User: My target is FabZ, a 3-hydroxyacyl-[acyl-carrier-protein] dehydratase from Gammaproteobacteria, and my binder is an antibody Fv.

Target: MIEHTEILPILPQRYPFLLVDRVLEVVPGEYCVAVKNITANEPQFTGHFPGNPIFPGMMLLEAMAQTAGVLAVKTRSEGLRERTAAVFVGVDNVRFRRPAIPGDQIIMRAELVTTKRNIWKFRCEAKIDGVLAAEAEILLTEKNL

Starting Fv: VH: QVQLVQSGAELKKPGSSVKVSCKASGYSFAFYSMNWVKQAPGQGLEWIGRIYPNNDNTHYNQDFKDKATLTVDKSTNTAYMELSSLRSEDTAVYYCARNEVLALQDWGQGTLVTVSS VL: DIQMTQSPSTLSASVGDRVTITCKASENIYILVSWYQQKPGKAPKLLIYGASTLQTGVPSRFSGSGSGTDFTLTISSLQPDDFATYYCGQSEPNRNTFGQGTKVEVK

Predicted complex (target, then binder):
Amino acid sequence: MIEHTEILPILPQRYPFLLVDRVLEVVPGEYCVAVKNITANEPQFTGHFPGNPIFPGMMLLEAMAQTAGVLAVKTRSEGLRERTAAVFVGVDNVRFRRPAIPGDQIIMRAELVTTKRNIWKFRCEAKIDGVLAAEAEILLTEKNL
Amino acid sequence: QVQLVQSGAELKKPGSSVKVSCKASGYSFAFYSMNWVKQAPGQGLEWIGRIYPNNDNTHYNQDFKDKATLTVDKSTNTAYMELSSLRSEDTAVYYCARNEVLALQDWGQGTLVTVSS
Amino acid sequence: DIQMTQSPSTLSASVGDRVTITCKASENIYILVSWYQQKPGKAPKLLIYGASTLQTGVPSRFSGSGSGTDFTLTISSLQPDDFATYYCGQSEPNRNTFGQGTKVEVK
Repeated sequence: MIEHTEILPILPQRYPFLLVDRVLEVVPGEYCVAVKNITANEPQFTGHFPGNPIFPGMMLLEAMAQTAGVLAVKTRSEGLRERTAAVFVGVDNVRFRRPAIPGDQIIMRAELVTTKRNIWKFRCEAKIDGVLAAEAEILLTEKNL
Repeated sequence: QVQLVQSGAELKKPGSSVKVSCKASGYSFAFYSMNWVKQAPGQGLEWIGRIYPNNDNTHYNQDFKDKATLTVDKSTNTAYMELSSLRSEDTAVYYCARNEVLALQDWGQGTLVTVSS
Repeated sequence: DIQMTQSPSTLSASVGDRVTITCKASENIYILVSWYQQKPGKAPKLLIYGASTLQTGVPSRFSGSGSGTDFTLTISSLQPDDFATYYCGQSEPNRNTFGQGTKVEVK
């Protein structure tokens, strides 16, 4: 298990765009399971949507990508790198099956499919109360900032 | 719908080996570990090991590392457990179980292996 | 290896009773405990994972709690279908262990 403060050296994102609260399991070369808690006081809810807070699907996709980013860092033999970010190369087969709202806990699982050169392919899922809320195939590459 | 269907009961003599199969359906076989669990008659559950089909990464309970061998065939979505040098204490029901998230969500029906002289 | 110690080993109860089963891990496992139900001649069935997350299709009378080393499975009002043996388990990705089991039987 990786506490939130231990995620800070792993992922470059910060408030309000750091979307991984905890890592529950990570197995290098296999998969990562992480947590995002949805709370009422998150800044995106002022605009998405006024009076009807729904966690944006694109931010759920980003949370899954950050979970994949943790797996990538933990799979690398070099470990952590200063000033490096995982950026999207592409996404495929994205489905949003249930909205996420304040009070929900999202359990995200990212699994490594393959790596070629500097491109990492993942399959990602997000579940709320054990029910699939989103899924995607995500391609990431590392970029120096 | 996830299903794990195991091979039938086996009656074996001491010193022989047995290979139990577990055919999976209803999910992406490669990306979830398959676990094996022993339950001796009247006893509790004992984890044997697990295999991750995508890369064959395999981990064993230390008590079984010289007893059990886990393999998969991704072309048939089938996991296998081979038990070697069978002894009477290997008599048990053996389960395959899929780890979906943080636990063993799906279980096979069990395979009784009986070792008797 | 992480040892999982359940108590009690056997519990006699009546329909409608509140039943509590405890499980103690030999090390801090955060919330990484699961609970299984097993009836004679059947495979185990997952009830709860992540200490408190109810598996799909499991009745809401089942609940789990705890963090660290001490965990509890509670059946709020025992039903006839709940007489069974219950196991806790811890699931590290490369090592799993189970408690010894708790048999819940008719009083």

Where is the site?

Advisor: It lies mostly on strands, where the target's charged Glu25, Glu30, Arg109 and Arg123 mix with hydrophobic Leu24, Val27 and Val113, and it extends to the N-terminus. HC and LC mark the binder's heavy and light chains, each numbered sequentially. All structures and binding effects here come from computation, not measurement.

User: What does HC D56G with LC S91G do?

Advisor: Computed binding drops sharply. HC Asp56 in CDR-H2 has no stable target contact, and LC Ser91 in CDR-L3 only grazes target Glu25, yet the variant has no reliable pose. Glycine may loosen these loops.

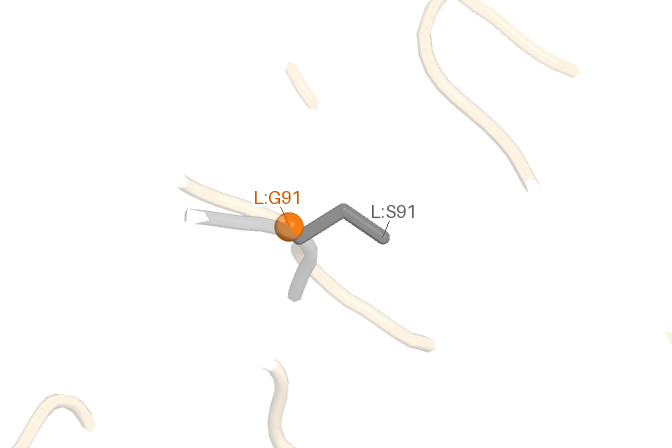
LC S91G, with no target residue near enough to draw; close-ups show old side chains gray, new ones orange and target residues blue. The close-ups each come from a single predicted structure, whose polar contacts are dashed; the text follows the consensus of the predictions, so the two can differ.

User: And HC D56G alone?

Advisor: Computed binding goes down. Neither residue holds the target steadily, but HC Asn57 loses its hydrogen bond to target Glu30. New contacts from HC Tyr52 and HC Leu102 apparently don't compensate.

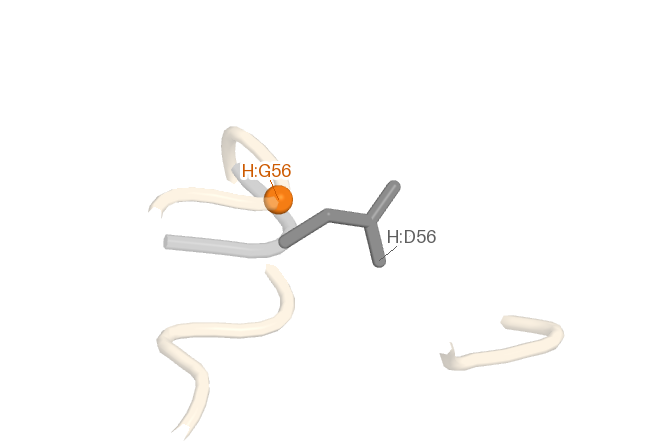
HC D56G, with no target residue close enough to show.

User: What about HC L102F with LC Y30F?

Advisor: Computed binding falls steeply. Originally, HC Leu102 rests against target Leu24 and Glu25, while LC Tyr30 touches target Met1, Arg22 and Leu24 and hydrogen-bonds to that arginine. The variant cannot be placed confidently, and neither mutation can be blamed alone.

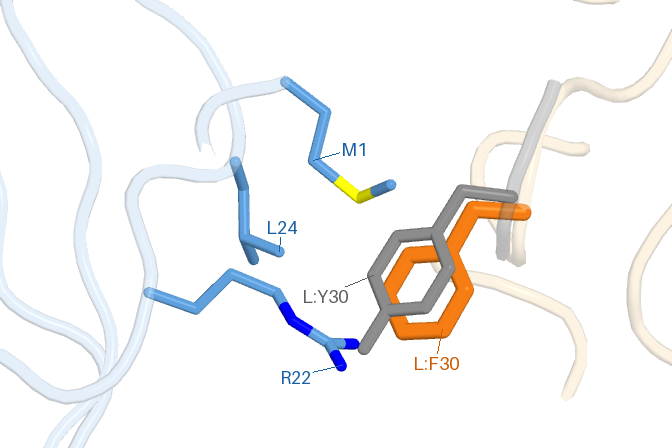
LC Y30F beside target Met1, Arg22 and Leu24.

User: How does LC S91G fare by itself?

Advisor: It sends computed binding far down, leaving no dependable pose. Serine's faint contact with target Glu25 doesn't explain so large an effect.

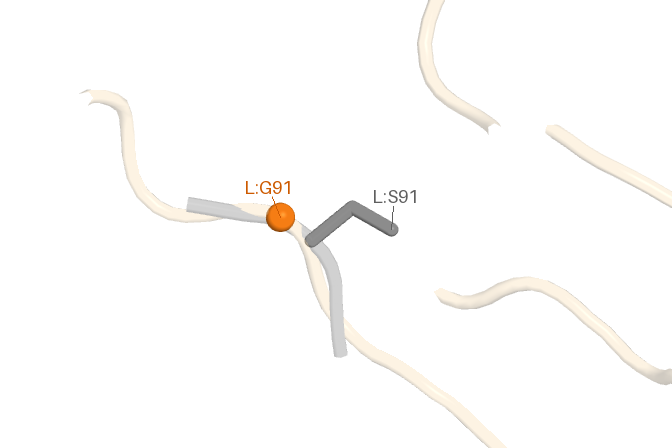
LC S91G, with no target residue within drawing range.

User: And HC N57K?

Advisor: Computed binding goes down a long way. HC Asn57 hydrogen-bonds to target Glu30, and although lysine offers a complementary charge, no convincing pose emerges. Its length may be unsuitable here.

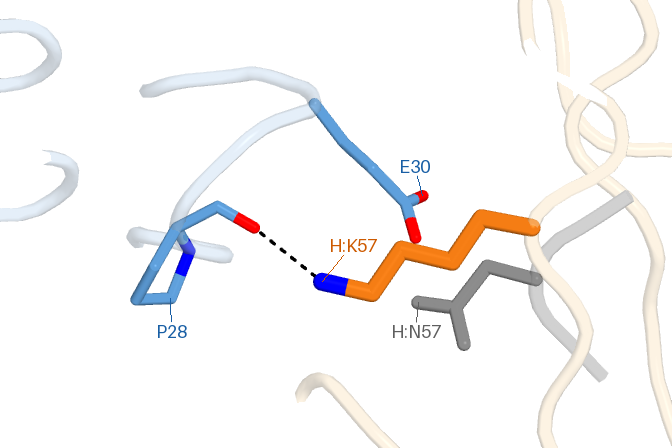
HC N57K near target Pro28 and Glu30.

User: What happens with LC L32F?

Advisor: Computed binding declines. Leucine only brushes target Leu24, whereas phenylalanine packs against both it and target Met1. However, neighboring LC Tyr30 loses its hold on target Arg22 and Leu24, suggesting that the rings compete for room.

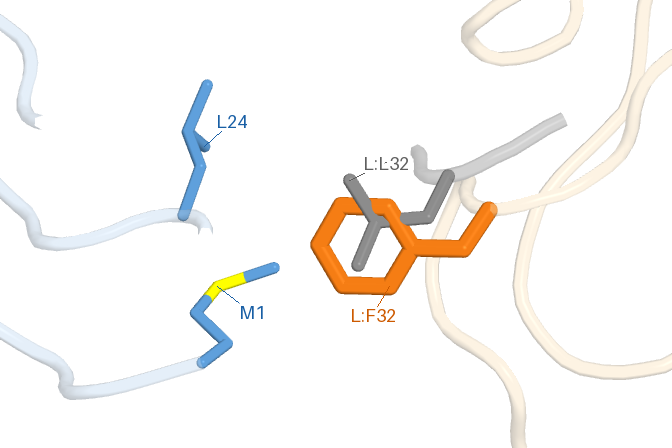
LC L32F with target Met1 and Leu24.

User: What about LC Y30K?

Advisor: Computed binding goes up, making this the best design so far. In CDR-L1, tyrosine's packing and its bond to target Arg22 give way to a hydrogen bond from lysine to the backbone of target Met1. Elsewhere, HC Tyr52 bonds to the backbone of target Glu30 and packs against target Tyr31, which also bonds to HC Asn99. The benefit may partly reflect the whole Fv settling differently.

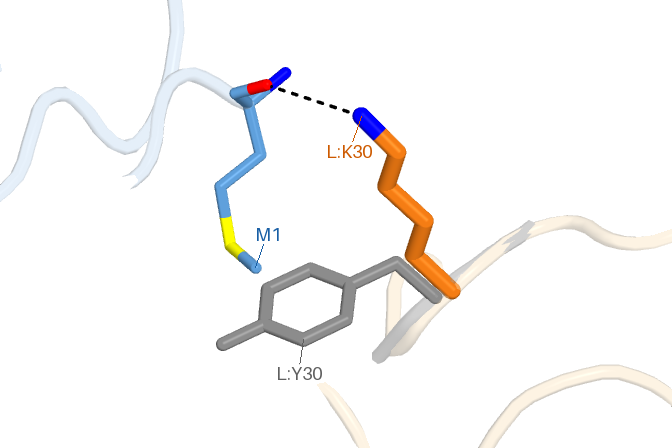
LC Y30K near target Met1, with the old binder laid onto the new pose.

User: Keeping that, what does LC L32M/S91G do?

Advisor: Computed binding rises, and both mutations join the best design so far. The contacts hardly explain it: LC Leu32 grazes target Met1 while methionine has no steady partner, and LC Gly91 gains just a glancing contact with target Glu25. Since S91G alone harms the starting design, its effect may depend on LC Lys30 or Met32.

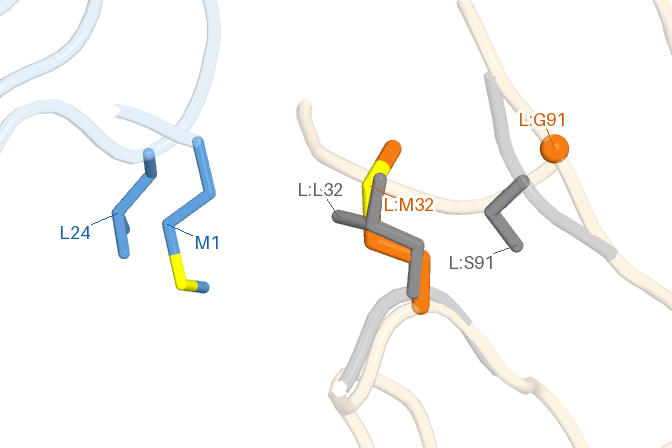
LC L32M/S91G with target Met1 and Leu24.

User: From there, HC R50H?

Advisor: Computed binding drops heavily. The salt bridge from HC Arg50 to target Glu30 disappears, as does HC Tyr52's packing against target Tyr31. Histidine, shorter and mostly neutral, probably lacks the reach and charge required.

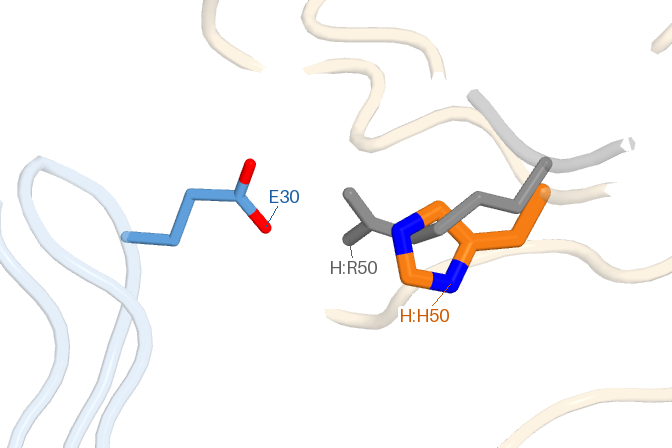
HC R50H beside target Glu30.

User: And HC F31L?

Advisor: A large fall in computed binding follows. HC Phe31 in CDR-H1 lies against target Glu111, Val113 and Arg123, and its backbone hydrogen-bonds to target Arg109. Leucine yields no trustworthy pose, perhaps because this patch needs a broad, flat ring.

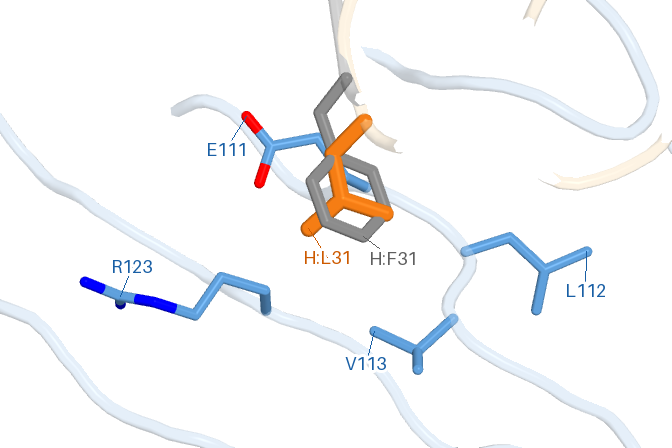
HC F31L among target Glu111, Leu112, Val113 and Arg123.

User: How about HC N55F/L102F?

Advisor: Computed binding is much lower. HC position 55 trades a hydrogen bond to the backbone of target Gly29 for packing against target Leu112. HC position 102 keeps its backbone bond to target Glu25 but shifts its packing from there to target Leu24. The lost bond or the added bulk could be responsible; the pair doesn't separate them.

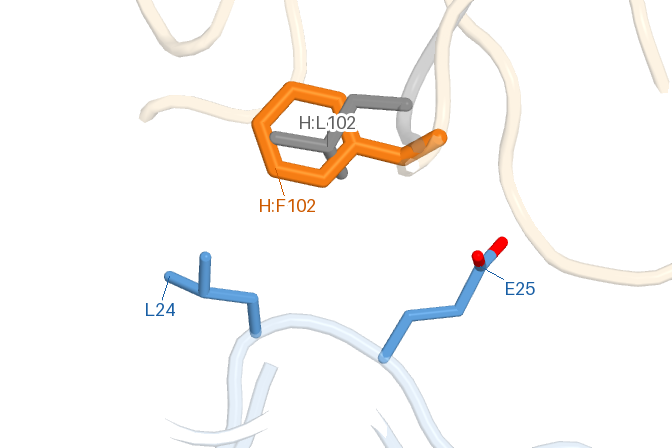
HC L102F beside target Leu24 and Glu25.

User: What does HC Y52H do?

Advisor: It takes computed binding down sharply. Tyrosine packs against target Glu30 and Tyr31, while histidine touches and hydrogen-bonds to only the glutamate. That bond seems a poor substitute for contact between the aromatic residues.

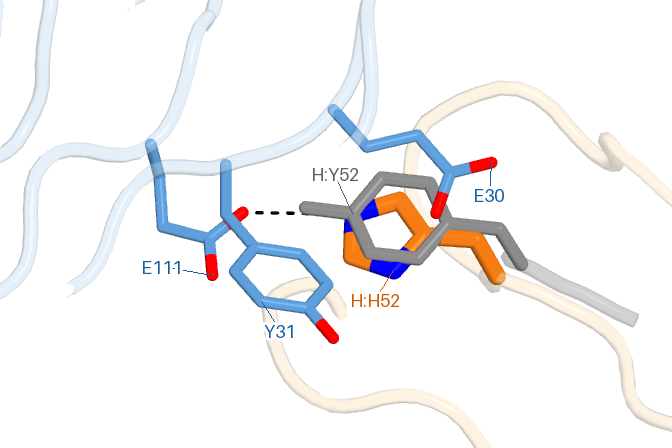
HC Y52H with target Glu30, Tyr31 and Glu111.

User: And HC N54P?

Advisor: Computed binding plunges. Asparagine hydrogen-bonds to the backbone of target Leu112, while proline makes no lasting contact. HC Ser28 also loses its bond to target Arg123, so proline's rigidity may disturb how neighboring loops sit.

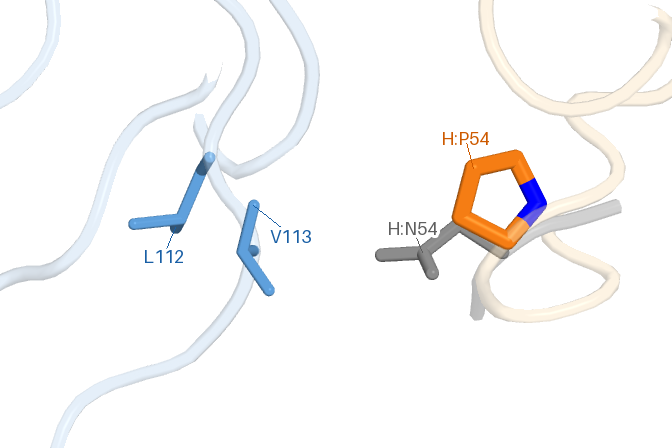
HC N54P near target Leu112 and Val113.

User: What about HC F31H/N99D?

Advisor: Computed binding goes far down, and the pose becomes uncertain. Histidine puts a smaller, polar ring in place of HC Phe31. Aspartate replaces HC Asn99, which bonds to target Tyr31, and might be repelled by target Glu25. Either could contribute.

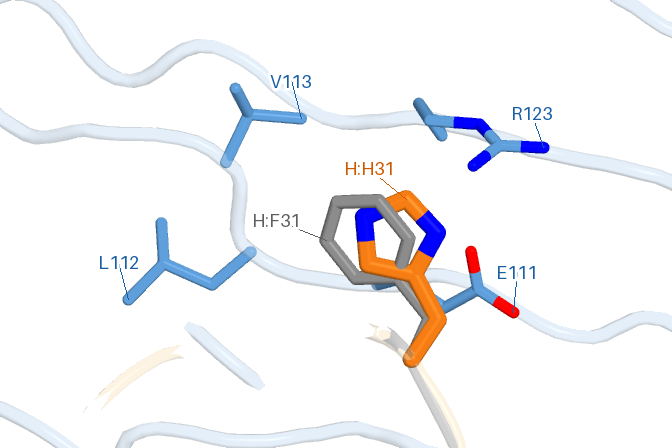
HC F31H laid onto the earlier design's pose, with target Glu111, Leu112, Val113 and Arg123.

User: And HC N99R?

Advisor: Computed binding goes up, giving a new best design so far. This CDR-H3 position exchanges its hydrogen bond to target Tyr31 for a salt bridge with target Glu25, against which HC Val101 and LC Pro93 now pack. HC Leu102 loses its packing there and HC Tyr32 its bond to target Glu125, but the charge pairing plausibly outweighs both.

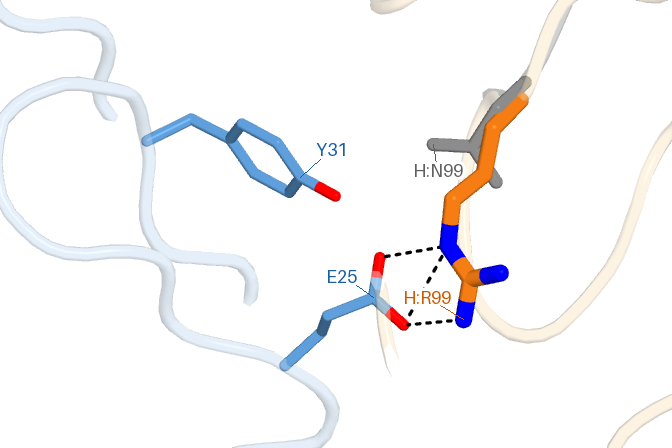
HC N99R with target Glu25 and Tyr31.

User: With that arginine in place, what does HC F31L do?

Advisor: Computed binding again falls steeply. Leucine keeps the backbone bond to target Arg109 and packing against target Glu111 and Arg123, but misses target Val113. Hydrogen bonds from HC Ser28 and Asn55 also vanish, suggesting that the ring helps seat the surrounding loops.

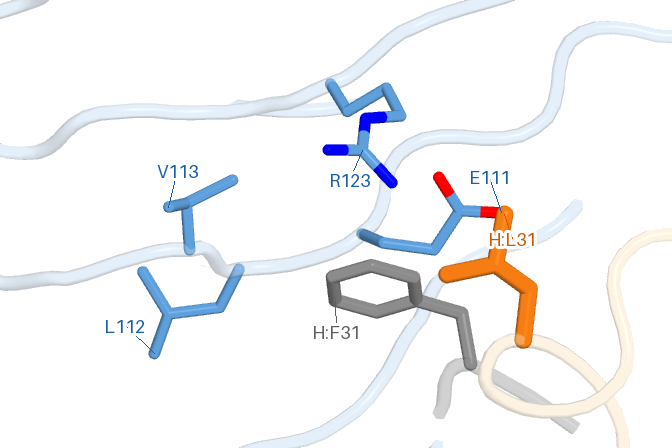
HC F31L beside target Glu111, Leu112, Val113 and Arg123.

User: Which design is best overall?

Advisor: The one carrying HC N99R and LC Y30K/L32M/S91G. Its computed binding is far above the start's, and its interface is confidently predicted.

Final Fv: VH: QVQLVQSGAELKKPGSSVKVSCKASGYSFAFYSMNWVKQAPGQGLEWIGRIYPNNDNTHYNQDFKDKATLTVDKSTNTAYMELSSLRSEDTAVYYCARREVLALQDWGQGTLVTVSS VL: DIQMTQSPSTLSASVGDRVTITCKASENIKIMVSWYQQKPGKAPKLLIYGASTLQTGVPSRFSGSGSGTDFTLTISSLQPDDFATYYCGQGEPNRNTFGQGTKVEVK

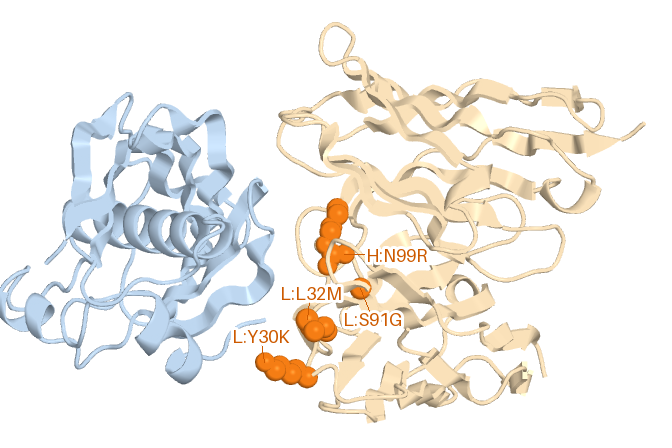
The final complex, with the target pale blue, the binder pale orange and side chains that differ from the start as orange spheres.

User: What does this target want from a binder?

Advisor: The predictions favor long, positive side chains at particular places: HC Arg50 for target Glu30, HC Arg99 for target Glu25, and LC Lys30, which reaches target Met1 and Glu6 in the final model. They also favor aromatic rings, with HC Phe31 over target Val113 and HC Tyr52 against target Tyr31. Compact polar residues suit the adjoining CDR-H2 positions, where HC Asn54, Asn55 and Asn57 hydrogen-bond to the target's backbone or its Glu30.

They argue against shrinking those rings, placing histidine at HC 50 or lysine at HC 57, and introducing proline at HC 54 or glycine at HC 56. Phenylalanine is disfavored at LC 32 and possibly HC 102, though the latter appears only in paired mutations. Glycine at LC 91 is supported only alongside LC Lys30 and Met32.